# Designing a minibinder against a DUF2023 protein

The target was the DUF2023 domain-containing protein from Aminomonas paucivorans.

Target sequence: MQVFLHHVYEYLKGVRQLILHTTLTEHLCEMEARLRKEEIAYVAYPLGCSRVNLFFGNPLCVEVVRRIAKPNLTEWTEEEDFILGILLGYDKLQQCRRFLDFRERSRERLVG

Starting binder: MSLRERLRQALEDFEGAVEQAEQLLVRFGMSEEMFRLQLEDAFDDYVRSVRRILREHAAEQAAQ

Predicted complex (target, then binder):
Amino acid sequence: MQVFLHHVYEYLKGVRQLILHTTLTEHLCEMEARLRKEEIAYVAYPLGCSRVNLFFGNPLCVEVVRRIAKPNLTEWTEEEDFILGILLGYDKLQQCRRFLDFRERSRERLVG
Amino acid sequence: MSLRERLRQALEDFEGAVEQAEQLLVRFGMSEEMFRLQLEDAFDDYVRSVRRILREHAAEQAAQ
């Protein structure tokens, strides 16, 4: 709960526009109640039977996550992963470099 | 679920939380400070889960 509340604070201060918080399913109801009280958009995806990925923040960012609609980050394409990395906002230059490296390798494979 | 299966699940949940925090650190550039805080939070959840599982098991044994 302390990390979750810290993330809510970051969003409310405008430090981040999208948060990804992984938690136990048993905590989800309390977290959803807090997000609804603060009028923060969110979507939750189960990770197996006991954990969830909770995305919350700006409604536009959350809608992008809903359109991708994959619960496990390992299932995301490189393009989707780049979008998420930019939205999370920790290190945009790292995300750009990783994406450009991916595009360069993909182009090389297609050429031969 | 047996006691062993419940304890195994709690461990798997902790391992999953560590894996997720590592992905945020390595793939998405989360700070090392936040990484440590997330690991500490995951470990606290794990300890609480184990304590709950053992308490519930003891109660179930007393009811039999």

All structures and binding outcomes described here were computed rather than measured.

## Step 1

Once A17E, Q20D, Q23W and D45N were made in the starting binder, predicted binding stayed about the same. D20 added a salt bridge to target R51, while E17, W23 and N45 gained packing against target L24, L73 and H27, respectively. Binder D13 and F28 stopped packing against target R51 and D81, perhaps offsetting those gains. The starting binder remained the template, the best design so far.

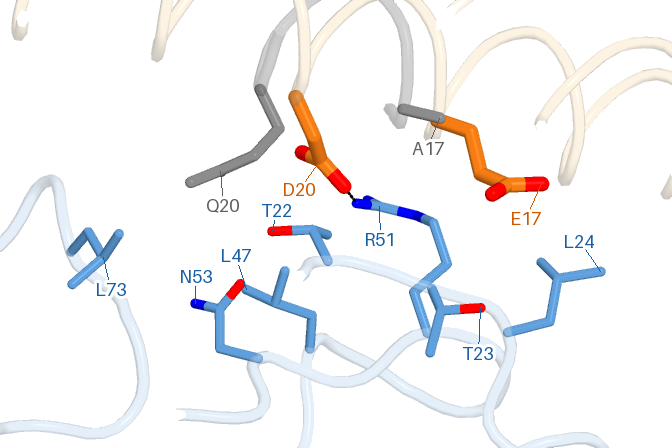
Q20D and A17E near target T22, L24 and R51, with old side chains gray, new ones orange and target residues blue. Only one of the repeated predictions is pictured each time, with dashes for its possible hydrogen bonds; only those that persist from model to model count as bonds in the text.

## Step 2

The combination of D13E, Q20N, R27H and L37I merited a look: it impaired predicted binding and left no reliable pose. Binder R27 had formed a salt bridge with target D81, which the shorter, mostly neutral histidine would struggle to replace. Any of the four substitutions could have contributed, however, and none was kept.

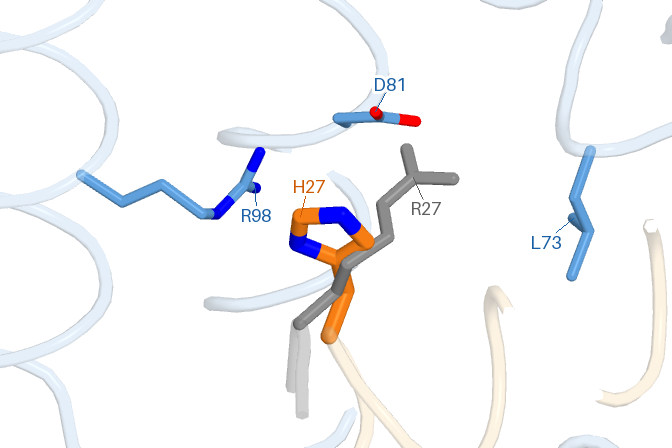
R27H with target L73, D81 and R98.

## Step 3

According to the model, Q20R with L37M likely diminished binding. Binder Q20 had rested against target T22, and binder L37 had only grazed target V3. The variant could not be placed with confidence, and those modest contacts did not explain why. The template was retained.

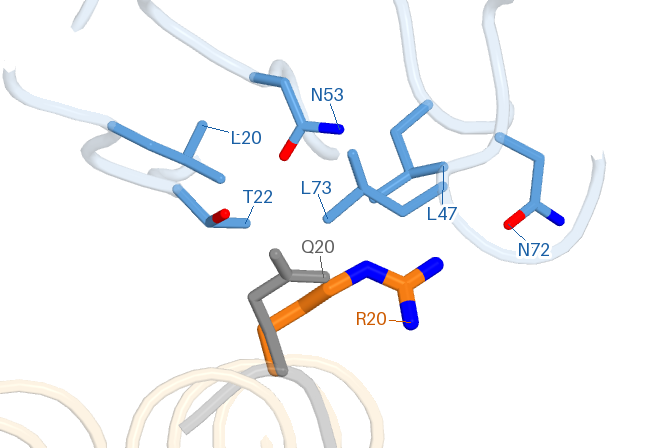
Q20R with target T22, N53 and L73.

## Step 4

Once Q38M was made, the predicted interaction was essentially preserved. The glutamine had brushed target V3 and H7, and the methionine brushed only V3, while binder D45 lost its packing on target L24. This peripheral position apparently tolerated either side chain. The template was unchanged.

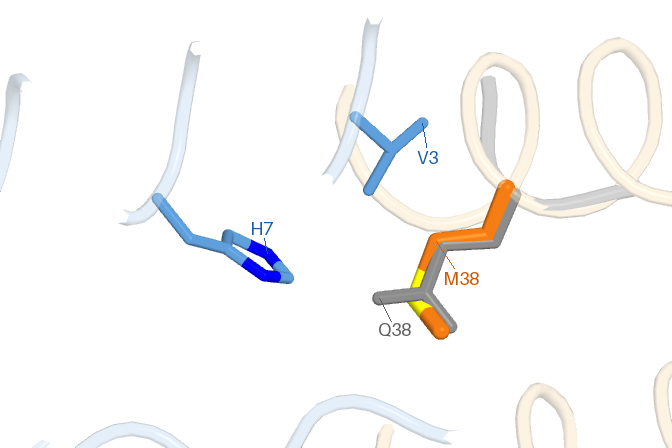
Q38M beside target V3 and H7.

## Step 5

Pairing Q20R with L24M merited a look: it greatly improved predicted binding. Where Q20 had simply packed against target T22, the longer arginine hydrogen-bonded to T22 and N53 and lay against L73. Binder L24 had hardly reached target L20 and L88, whereas the flexible methionine packed against target Y90, an aromatic partner well suited to its sulfur. Binder M34 also gained contact with target H7.

This variant became the template. Since Q20R had also appeared in step 3, the partner substitution evidently mattered, and the arginine could not be credited alone.

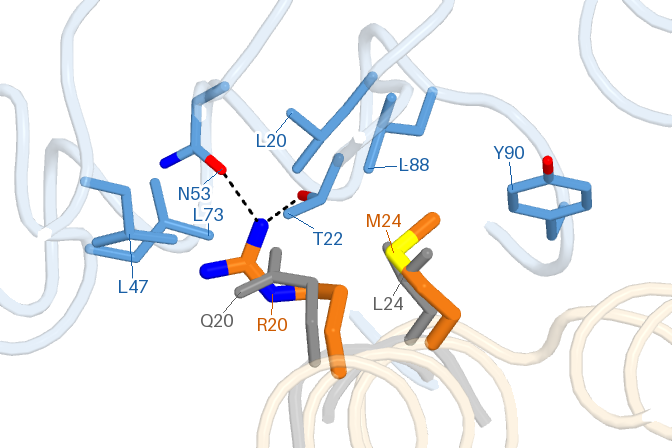
Q20R and L24M with target T22, N53, L73 and Y90.

## Step 6

The model suggested that A17Y, R20Y, G29F and D45H together sharply diminished binding. No dependable pose emerged. The set removed the side chains that hydrogen-bonded to target T22, N53 and H27, and put large rings in place of an alanine and a loop glycine. Lost bonds and crowding were both plausible causes, and the variant was discarded.

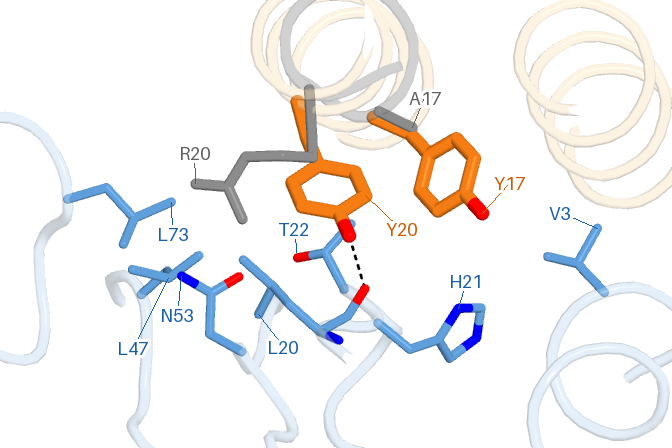
R20Y and A17Y near target T22, N53 and L73.

## Step 7

Once F28Y was made, the predicted interaction was strengthened. The phenylalanine had packed against target L84, G85 and L88. Tyrosine kept those contacts and both packed against and hydrogen-bonded to target D81, suggesting that its hydroxyl suited the acidic edge of this nonpolar patch. Nearby, binder R27 gained backbone hydrogen bonds with target Q94 and R98, while binder G29 lost its bond to Q94. This became the template.

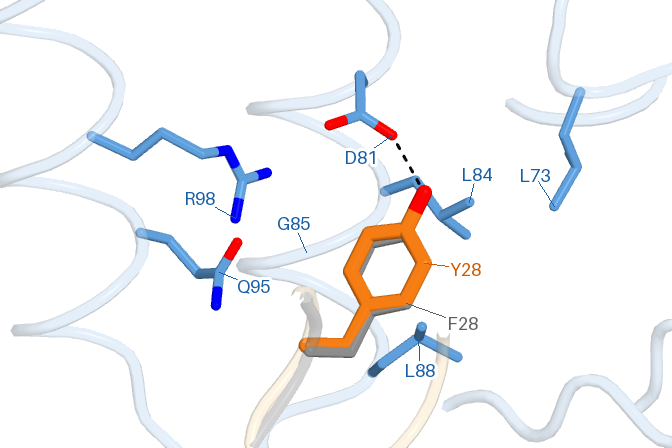
F28Y with target D81, L84, G85 and L88.

## Step 8

The set G16E, R27D, D41L and S49I merited a look: it severely impaired predicted binding, leaving the pose uncertain. Binder R27 had been forming salt bridges with target E78 and D81, so an aspartate there would probably be repelled. Binder D41 had packed on target V3, while the other two positions made only glancing contact. Charge reversal was a likely, though untested, cause, and the template stood.

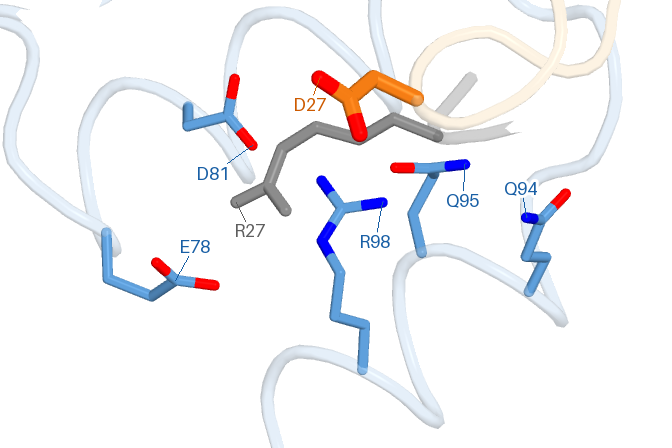
R27D laid onto the template's pose, with target E78, D81 and R98.

## Step 9

By the model's account, D13E with M34S likely weakened binding greatly. The binder adopted a different pose. D13 had packed against target L24 and R51 and hydrogen-bonded to S50, but E13 held no steady contact. M34 had rested on target H6 and H7, whereas S34 hydrogen-bonded to target H21 and the T22 backbone. These new bonds apparently did not compensate for the old arrangement, and neither substitution was kept.

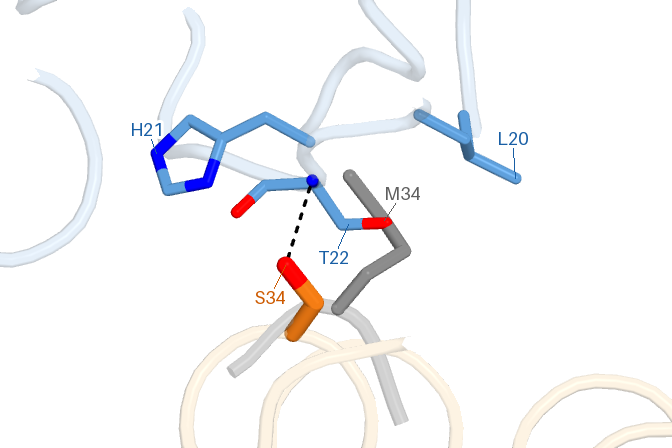
M34S near target H21 and T22, with the old binder laid onto the new pose.

## Step 10

Once R20L, R27A, D41N and D45E were made, the predicted interaction was badly undermined, with no trustworthy pose. Leucine could not reproduce R20's hydrogen bonds to target T22 and N53, nor alanine R27's salt bridges. Losing both arginines probably outweighed the two milder substitutions, although the effects were not separated. The set was dropped.

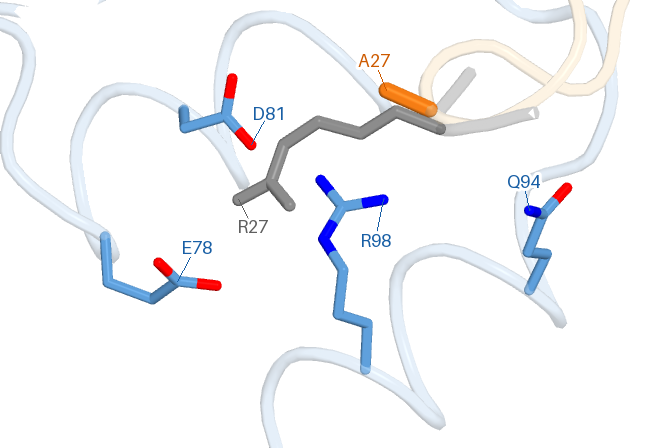
R27A laid onto the template's pose, with target E78, D81 and R98.

## Step 11

R27Q merited a look: on its own, it severely impaired predicted binding, and the binder could no longer be placed reliably. Glutamine is polar, but lacks the charge and reach with which arginine had engaged target E78 and D81. Those salt bridges seemed to matter more than any repulsion from nearby target R98, consistent with the histidine, aspartate and alanine variants. R27 stayed.

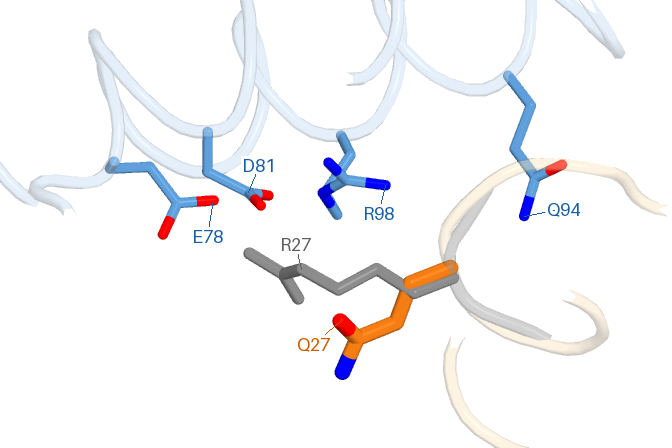
R27Q laid onto the template's pose, with target E78, D81 and R98.

## Step 12

The model indicated that Q9P with M24T likely diminished binding sharply, and it offered no convincing pose. Proline removed the side chain that hydrogen-bonded to target S50 and may have distorted the binder's first helix. Threonine was probably too short to reach target Y90 as methionine had. Either could have been responsible, and both were rejected.

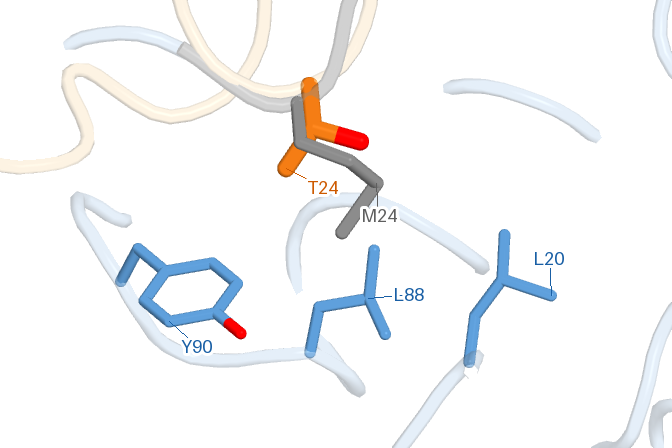
M24T laid onto the template's pose, with target L20, L88 and Y90.

## Step 13

Once D13Q and M34N were made, the predicted interaction was greatly weakened and the pose became unreliable. As in step 9, binder position 13 grew longer beside target S50, while position 34 traded its packing on target H6 and H7 for a small polar group. Because both positions changed each time, their contributions remained unresolved. The template was kept.

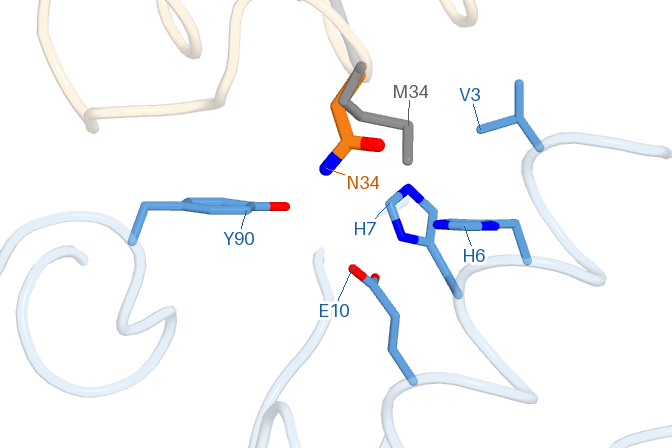
M34N laid onto the template's pose, with target H6 and H7.

## Step 14

The combination of R4E, D13N, Q38M and R48A merited a look: it improved predicted binding. N13, similar in size to aspartate, preserved the packing on target L24 and R51 and the hydrogen bond to S50. M38 packed on target V3 as Q38 had in the template, and positions 4 and 48 made no steady contact before or after.

The new hydrogen bonds arose elsewhere, between binder D41 and the backbone of target Q2 and V3. No single substitution clearly explained the gain, and all four entered the template.

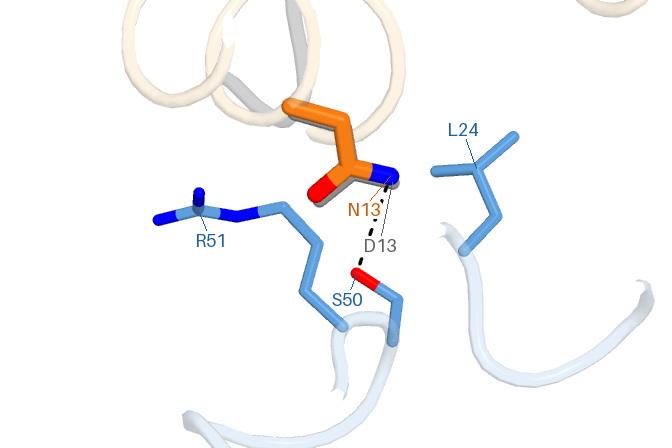
D13N with target L24, S50 and R51.

## Step 15

According to the model, Y28T likely caused a large loss of binding, and no credible pose remained. Threonine retained a hydroxyl but lacked the ring that had covered target L84, G85 and L88 and carried the hydroxyl out to D81. With phenylalanine workable and tyrosine better, the site appeared to need aromatic bulk first. Y28 stayed.

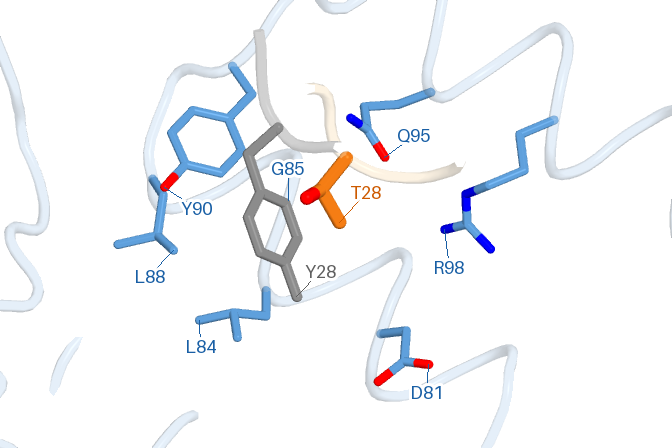
Y28T with target D81, L84, G85 and L88.

## Step 16

Once L37E was made, the predicted interaction was severely undermined, leaving the binder without a dependable placement. The leucine had only skimmed target Q2 and V3, so lost contacts hardly accounted for this. A charge may have been poorly tolerated in a partly buried spot, or the leucine may have supported the binder's own fold. The substitution was rejected.

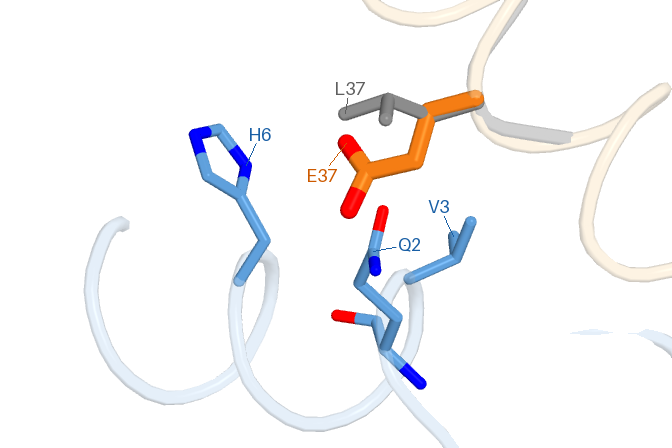
L37E laid onto the template's pose, with target Q2, V3 and H6.

## The final design and what the target favors

The best design came from step 14 and carried R4E, D13N, Q20R, L24M, F28Y, Q38M and R48A. Its interface was confidently modelled, and its predicted binding far exceeded that of the starting binder.

Final binder: MSLEERLRQALENFEGAVERAEQMLVRYGMSEEMFRLMLEDAFDDYVASVRRILREHAAEQAAQ

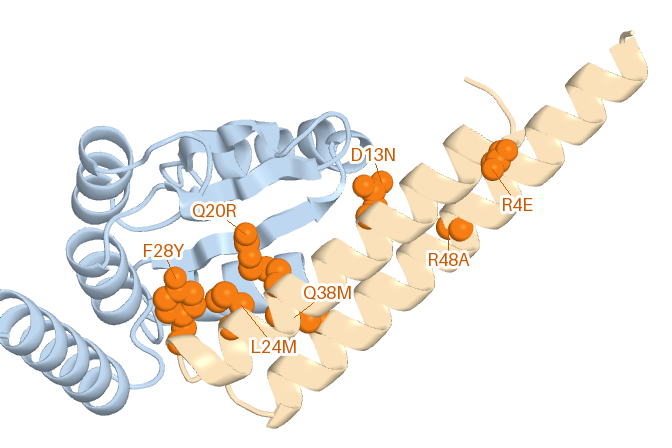
The whole final complex, with the target pale blue, the binder pale orange and side chains that differ from the start as orange spheres.

The predictions most clearly favored arginine at binder position 27, facing target E78 and D81, and tyrosine at 28, covering target L84, G85 and L88 while bonding to D81. They also favored, as a pair, arginine at 20 to reach target T22 and N53 and methionine at 24 against target Y90.

Less direct evidence supported a short polar residue at binder position 13 near target S50, and methionine at 34 against target H6 and H7. Binder Q9, D41, D45 and R52 added polar contacts with target S50, the Q2 and V3 backbone, H27 and E26, respectively.

The predictions argued against removing the positive charge at binder position 27, losing the ring at 28, or introducing glutamate at 37, where every improved design kept leucine.